# A nanobody against a Rhodospirillales toxin

The target is a toxin from Rhodospirillales: MDGIAEYIARDNPSRGFSFVAEIQGTLHLLAENPLAGRDRSEIKEGLRSFPHGNYVVFYRPLPDGIVVLRVIHGSRDHKRMF

The starting nanobody, numbered sequentially along its chain: QVQLVESGGGLAQAGGSLRLSCAASGRTSLIYIVAWFRQPPGKEREFVAAGFWSDGSTYYADSVKGRFTISRDNAKNTVYLQMNSLKPEDTAVYYCAAWARVSPGSLKFYSYWGQGTQVTVSS

Folding the sequences together gives this model.
Amino acid sequence: MDGIAEYIARDNPSRGFSFVAEIQGTLHLLAENPLAGRDRSEIKEGLRSFPHGNYVVFYRPLPDGIVVLRVIHGSRDHKRMF
Amino acid sequence: QVQLVESGGGLAQAGGSLRLSCAASGRTSLIYIVAWFRQPPGKEREFVAAGFWSDGSTYYADSVKGRFTISRDNAKNTVYLQMNSLKPEDTAVYYCAAWARVSPGSLKFYSYWGQGTQVTVSS
Repeated sequence: MDGIAEYIARDNPSRGFSFVAEIQGTLHLLAENPLAGRDRSEIKEGLRSFPHGNYVVFYRPLPDGIVVLRVIHGSRDHKRMF
Repeated sequence: QVQLVESGGGLAQAGGSLRLSCAASGRTSLIYIVAWFRQPPGKEREFVAAGFWSDGSTYYADSVKGRFTISRDNAKNTVYLQMNSLKPEDTAVYYCAAWARVSPGSLKFYSYWGQGTQVTVSS
């Protein structure tokens, strides 16, 4: 299991691989548009977030894409997870 | 394999409304996300709103939240951006973009972009 899929599965153990596949479209959008997400530097410098359904993708822009840090349900306290 | 055509741009007064349309054709069953971006004069293109095909959820940039609404007409394969309470800073070329699966069952996506439609809001 690759790093991005592992992050999603680790953060969302009750969700199967179909959930991972659904998020791939959102990740592609973000890789092409790294600044589309909301600036979340109040949580951690360089952090941005973008929703996917009831979940939030947390990531950091790179010169040639993004790195996904967490995919967390929107009702969770996100500050304590960074 | 997916074509996007924007329409509905034009001139509006501050406080007014416009509705943009994004008509999708081709292999539209493969579309997963449709989003609106805009490029204000002399600025970089910026995110405006996104709609997700799978569950109908939406997301908005903070600058437009509460004023703009993204919606979809499933029968027409058309996505709309309803723009209310327009401000001069909403002046931009508005682009529709879609992320569609490469093929049924694929985990890979292609992005497709329309040519843009001009929105001008006068004070």

Every structure here is modelled, so read each effect on binding as a prediction rather than a measurement.

## The CDR loops across the target's helix and strand

Mutant 1 is Tyr59Arg/Arg101Gly. Binder Tyr59 rests on target Arg38, Phe50 and Pro51, while Arg101 grazes target Ala21. Does this reduce predicted affinity?

Result: Yes, it seems to decrease, and no reliable pose emerges. Arg59 might be repelled by target Arg38, though Gly101 could also matter. The starting design remains the baseline.

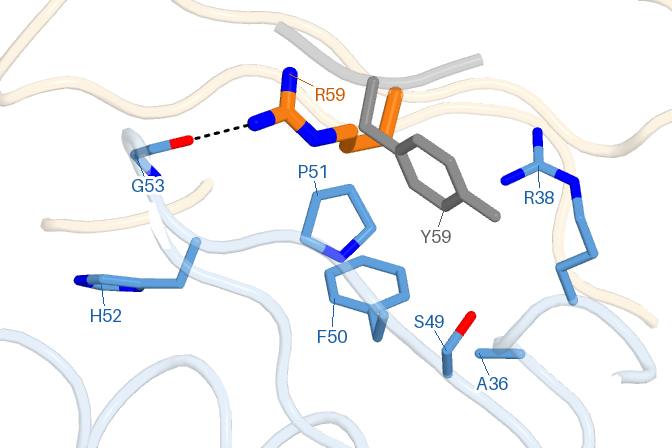
Tyr59Arg near target Arg38, Phe50 and Pro51, with the old side chain gray, the new one orange and target residues blue. Throughout, dashed lines are the polar contacts of just the one model drawn; the description keeps to bonds found in a majority of the models.

Mutant 2 is Asp55Ile/Phe109Tyr. Asp55 brushes target Gly53. Phe109 covers target Gln24, Gly25 and His28, its backbone hydrogen-bonding to His28. Will the binder engage more strongly?

Result: Yes, more strongly, the model predicts. Ile55 packs against target His52, and Tyr109 adds a hydrogen bond to target Ala21's backbone, although binder Tyr32 loses one to target Glu22. Either new contact may help. This becomes the baseline.

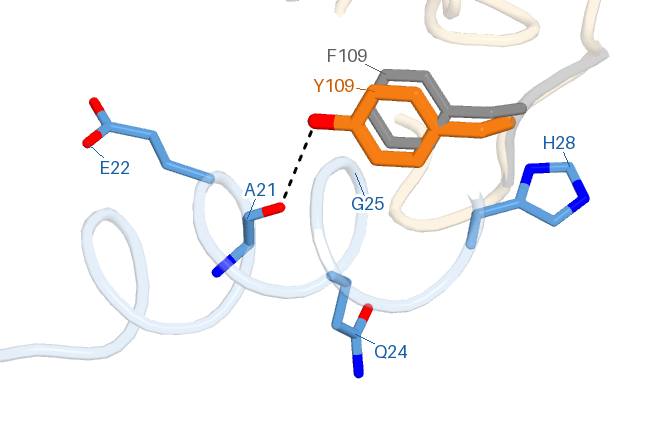
Phe109Tyr beside target Ala21, Gln24, Gly25 and His28.

Mutant 3 is Tyr32Ser/Phe52Gln. Tyr32 leans on target Glu22, and Phe52 on target Phe50. How would the interaction change?

Result: It is predicted to strengthen. Ser32 only skims target Gly25, but Gln52 hydrogen-bonds to target Thr26 and the backbone of Pro51 and Gly53. Binder Arg101 also bonds to target Ala21's backbone. Satisfying these polar groups plausibly helps, and both mutations join the baseline.

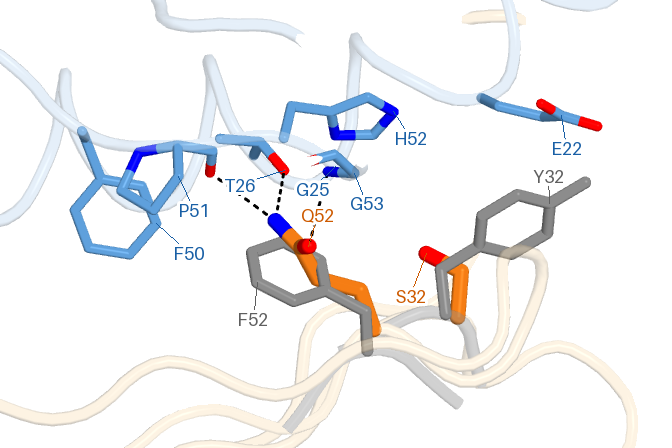
Phe52Gln and Tyr32Ser among target Glu22, Thr26, Pro51 and Gly53.

## CDR3 and its neighbors along the helix

Mutant 4 is Ile33Gln/Arg101Leu/Tyr109Arg. Ile33 contacts target Gly25 and Leu29, Arg101 bonds to target Ala21, and Tyr109 covers target Gln24, Gly25 and His28. Does affinity fall?

Result: Yes, predicted affinity drops sharply. Gln33 hydrogen-bonds to target Thr26, but Leu101 has no lasting contact and Arg109 touches only target Gly25. Lost nonpolar packing on the helix may be responsible. The baseline stays.

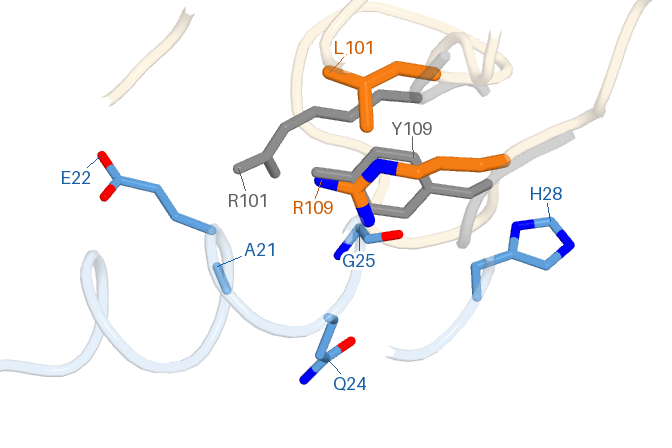
Tyr109Arg and Arg101Leu near target Ala21, Gly25 and His28.

Mutant 5 is Trp99Ser/Tyr109Ala. Trp99 lies against target His28, Leu29 and Glu32, hydrogen-bonding to the last, and Tyr109 covers the adjoining helical turn. Will binding tighten?

Result: No, it is predicted to be far weaker, without a dependable pose. Removing both rings probably strips away much of the contact surface. Neither mutation is kept.

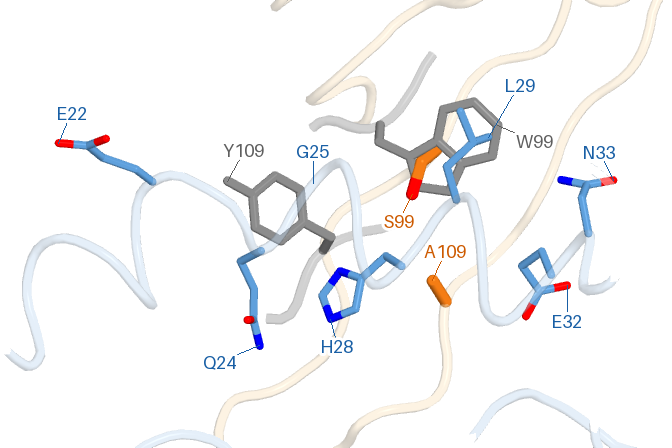
Trp99Ser and Tyr109Ala beside target Gly25, His28, Leu29 and Glu32.

Mutant 6 is Trp53Ile/Arg101Gln/Ser103Ala. Of the three, only Arg101 has a steady contact, its bond to target Ala21. How would the interaction respond?

Result: It would strengthen, by prediction. Ile53 and Ala103 stay clear of the target, and Gln101 merely grazes target Ala21. Elsewhere, binder Ile33 gains packing on target Thr26, and Leu107 on target Val20 and Gln24, so the loops may settle better. All three mutations enter the baseline.

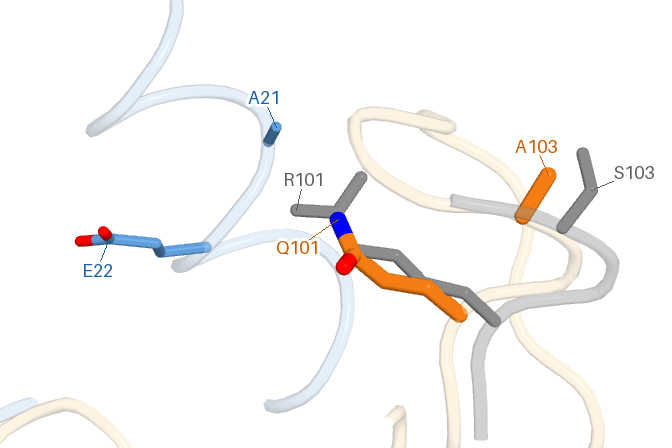
Arg101Gln and Ser103Ala near target Ala21 and Glu22.

Mutant 7 is Ser57Asp/Ser111Tyr. Ser57 brushes target Gly53, and Ser111 hydrogen-bonds to target Glu32. Does the pair reduce affinity?

Result: Yes, predicted affinity falls steeply, and the pose is uncertain. Tyrosine may be too large for serine's place, though the new charge at 57 could contribute. The baseline holds.

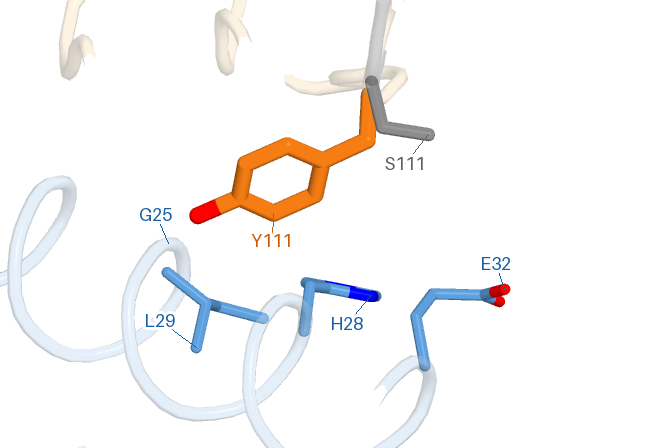
Ser111Tyr near target His28, Leu29 and Glu32.

## CDR2 by the strand, CDR3 on the helix

Mutant 8 is Gln52Tyr/Lys108Asn. Gln52 bonds to target Thr26, Pro51 and Gly53, while Lys108 skims target His28. Will the binder hold more strongly?

Result: No, about as strongly in the model. Tyr52 keeps the bonds to target Thr26 and Pro51 and packs on target His52, perhaps offsetting lost contacts with Gly53. Asn108 remains peripheral. The baseline is unchanged.

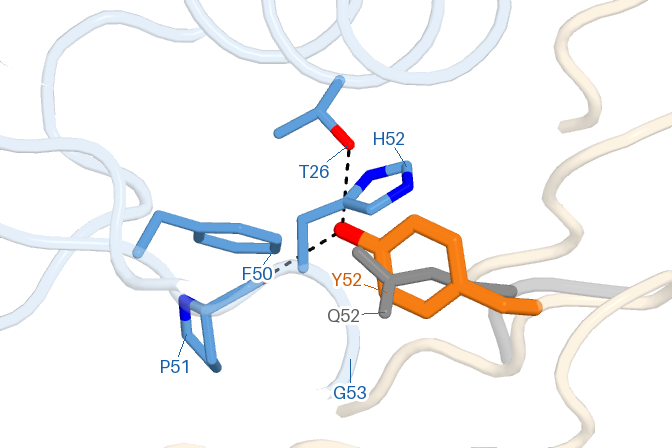
Gln52Tyr beside target Thr26, Pro51 and His52.

Mutant 9 is Gly105Glu/Tyr109Trp. Gly105 grazes target Ala21, and Tyr109 bonds to that residue's backbone while covering the helix. How would binding change?

Result: It is expected to weaken. Trp109 keeps the packing and bonds to target Gln24 instead, Glu105 makes no steady contact, and binder Leu107 leaves target Val20 and Ala21. Either larger residue might displace the loop. Both are dropped.

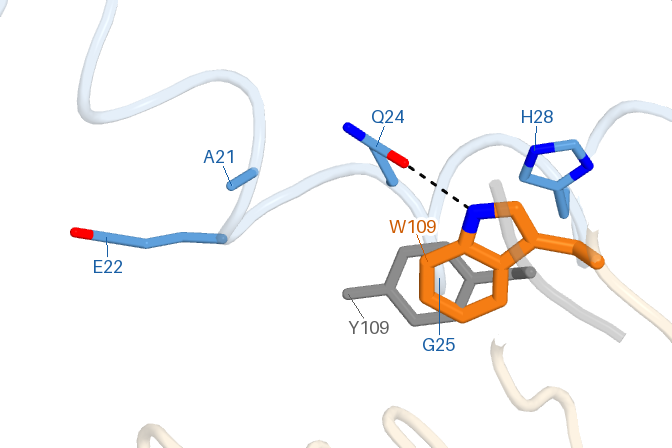
Tyr109Trp against target Ala21, Gln24, Gly25 and His28.

Mutant 10 is Gln52Ile/Gln101Leu. Gln52 bonds to target Thr26 and nearby backbone, while Gln101 barely reaches target Ala21. Does affinity decrease?

Result: Yes, predicted affinity declines. Ile52 packs on target His52 but cannot form side-chain hydrogen bonds. Leu101 loses contact, and binder Leu107 slips off target Val20 and Gln24. Losses in either loop could explain it. The baseline stays.

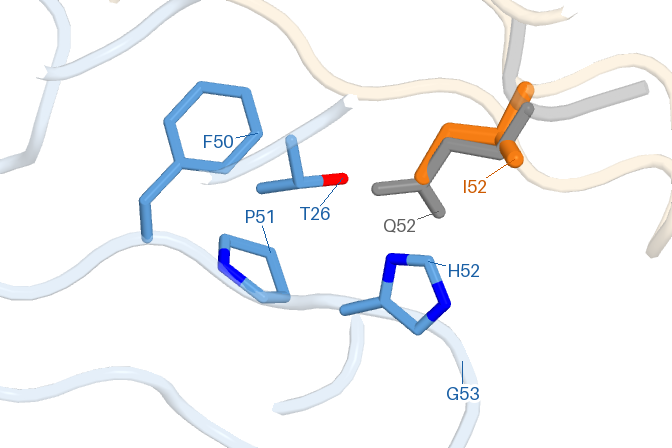
Gln52Ile near target Thr26, Pro51, His52 and Gly53.

Mutant 11 is Gln52Phe/Ser54Gln/Ser111Met. Gln52 bonds around target Thr26 and Pro51, Ser54 brushes target Glu22, and Ser111 bonds to target Glu32. Will engagement be stronger?

Result: No, it is predicted to be much weaker, with no trustworthy pose. Phe52 and Met111 both remove hydrogen-bonding groups, a possible cause. None is carried forward.

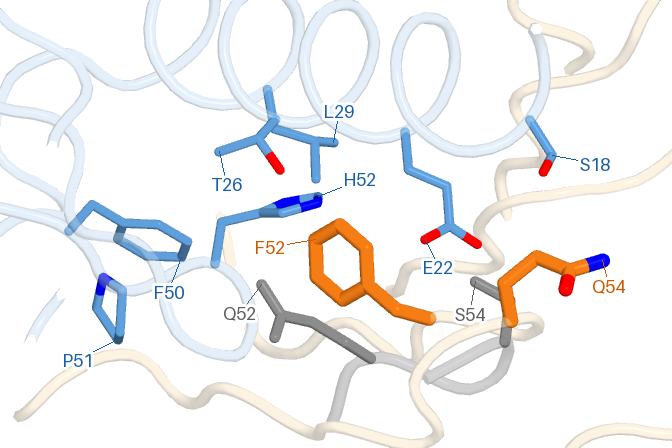
Gln52Phe and Ser54Gln near target Glu22, Thr26 and Pro51.

Mutant 12 is Ser54Ile/Lys108Gly/Ser111Asn. Ser54 and Lys108 lightly touch target Glu22 and His28 respectively, and Ser111 bonds to target Glu32. What would happen to the interaction?

Result: It would weaken greatly, the model suggests. Gly108 loses its slight contact, yet Ile54 packs on target Glu22 and Asn111 still bonds to target Glu32. These contacts do not explain the drop. The baseline stands.

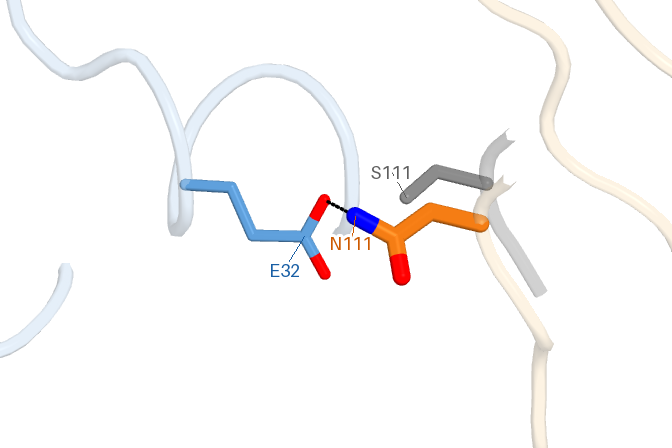
Ser111Asn beside target Glu32.

Mutant 13 is Ala50Phe/Gln52Tyr/Tyr109Gln. Binder Ala50 grazes target Phe50, Gln52 bonds to target Thr26 and nearby backbone, and Tyr109 spans target Ala21 to His28. Does this lower affinity?

Result: Yes, predicted affinity plunges. Binder Phe50 packs on target Leu29 and Phe50, and Tyr52 bonds to target Thr26 and His52. However, Gln109 loses target Ala21 and Gly25, and binder Ile55 loses its packing. Tyr52 was tolerated in mutant 8, so crowding at 50 or polarity at 109 seems likelier to blame. Nothing is kept.

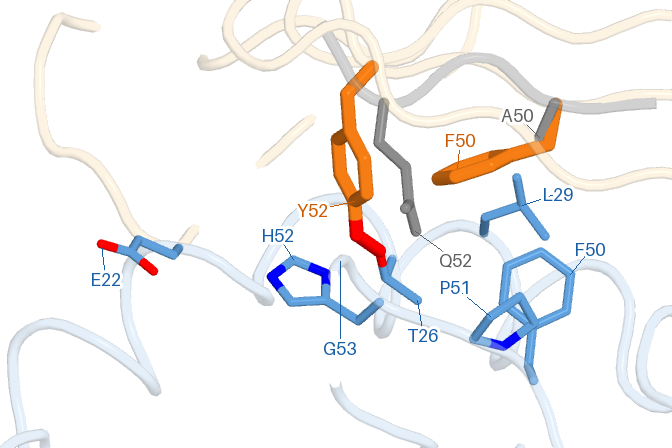
Gln52Tyr and Ala50Phe among target Thr26, Leu29, Phe50 and His52.

## Packing at positions 107, 109 and 59

Mutant 14 is Ser106Gly/Leu107Phe. Ser106 skims target Ala21, and Leu107 sits on target Val20, Ala21 and Gln24. Will the binder grip harder?

Result: No, predicted strength is about the same. Gly106 still skims target Ala21, while Phe107 additionally reaches target Met1 and Phe17. Leucine may already cover the useful surface. The baseline remains.

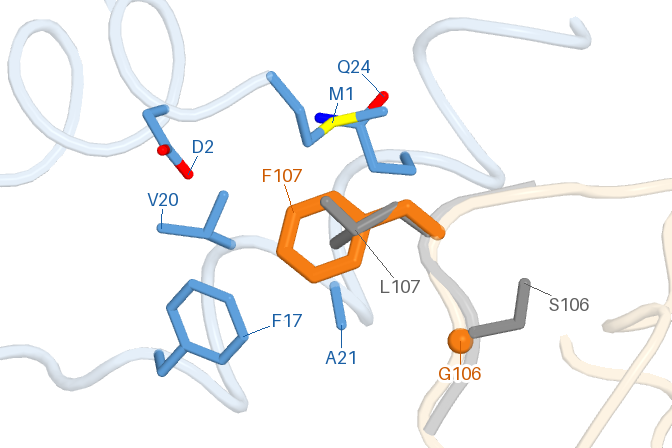
Leu107Phe and Ser106Gly near target Met1, Phe17, Val20 and Ala21.

Mutant 15 is Tyr59Ile/Tyr109Ile. Tyr59 rests on target Phe50 and Pro51, and Tyr109 covers the helix and bonds to target Ala21. How would the interaction shift?

Result: It likely would not, by prediction. Ile59 preserves its packing, and Ile109 holds target Gln24 and His28 without the hydrogen bond. Nonpolar bulk may suffice, perhaps aided by binder Phe37 newly touching target Leu29. The baseline stays.

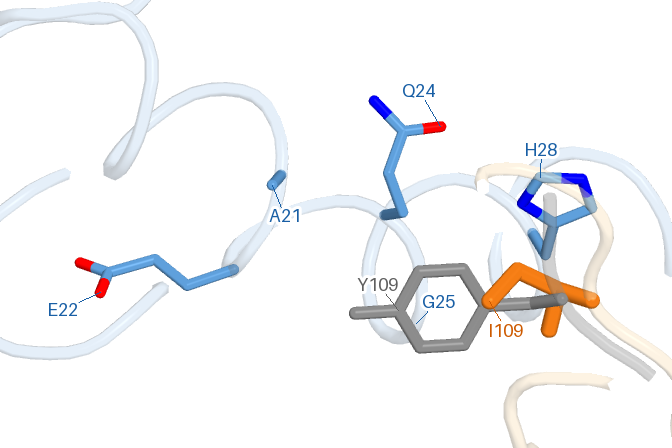
Tyr109Ile beside target Gln24, Gly25 and His28.

Mutant 16 is Gln52Thr/Tyr59Phe/Tyr109Leu. Gln52 bonds to target Thr26 and nearby backbone, Tyr59 lies on target Phe50 and Pro51, and Tyr109 spans target Ala21 to His28. Does affinity suffer?

Result: No, predicted affinity seems steady. Thr52 loses the hydrogen bonds, but binder Ser57 gains one to target Gly53's backbone. Phe59 extends to target Gly37 and Arg38, and Leu109 packs on target Gln24 and His28. Gains may balance losses, and the baseline is retained.

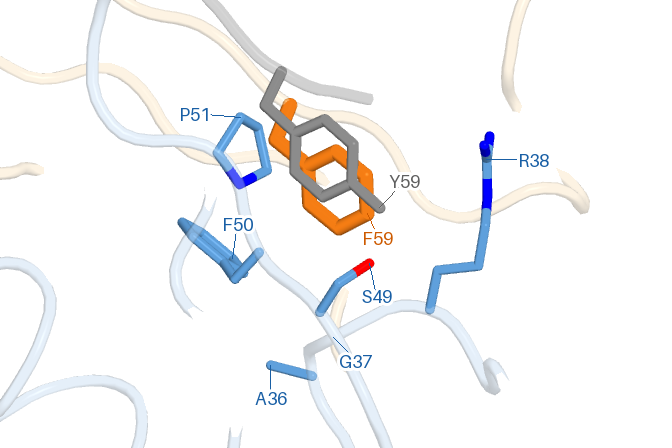
Tyr59Phe near target Gly37, Arg38, Phe50 and Pro51.

## The whole interface

The best design is mutant 6, which carries Tyr32Ser/Phe52Gln/Trp53Ile/Asp55Ile/Arg101Gln/Ser103Ala/Phe109Tyr. It has a confidently modelled interface and is predicted to bind far better than the start.

Its sequence: QVQLVESGGGLAQAGGSLRLSCAASGRTSLISIVAWFRQPPGKEREFVAAGQISIGSTYYADSVKGRFTISRDNAKNTVYLQMNSLKPEDTAVYYCAAWAQVAPGSLKYYSYWGQGTQVTVSS

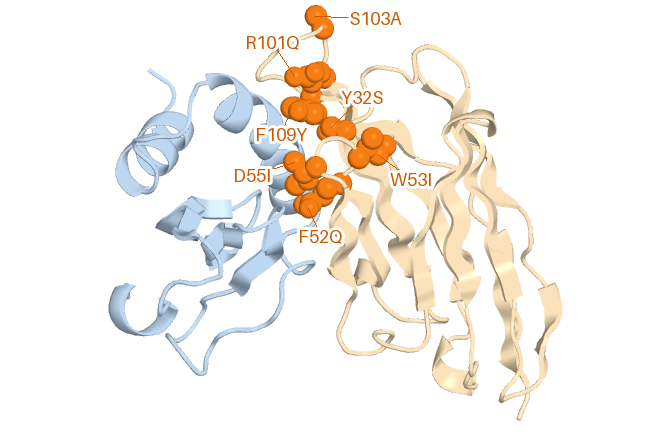
The final complex, target pale blue and binder pale orange, with side chains that differ from the start as orange spheres.

Every mutant combined several mutations, so lessons about single positions are inferences. Along the target helix from Val20 to Glu32, the predictions favor nonpolar cover from binder Ile33, Trp99, leucine or phenylalanine at 107, and tyrosine, isoleucine or leucine at 109. Trp99 and the small Ser111 hydrogen-bond to target Glu32.

Around target Phe50 to Gly53, they favor Ile55 and a hydrophobic or aromatic residue at 59. Glutamine or tyrosine at binder 52 supplies hydrogen bonds, though threonine was tolerated in one combination. In the framework, Phe37 packs on target Asn33, Phe47 packs on target Ala36 and Phe50, and Asp62 forms a salt bridge with target Arg38.

The predictions argue against combinations that enlarge Ser111 or Ala50, shrink Trp99, or put arginine at 59, leucine at 101, or arginine, glutamine or alanine at 109.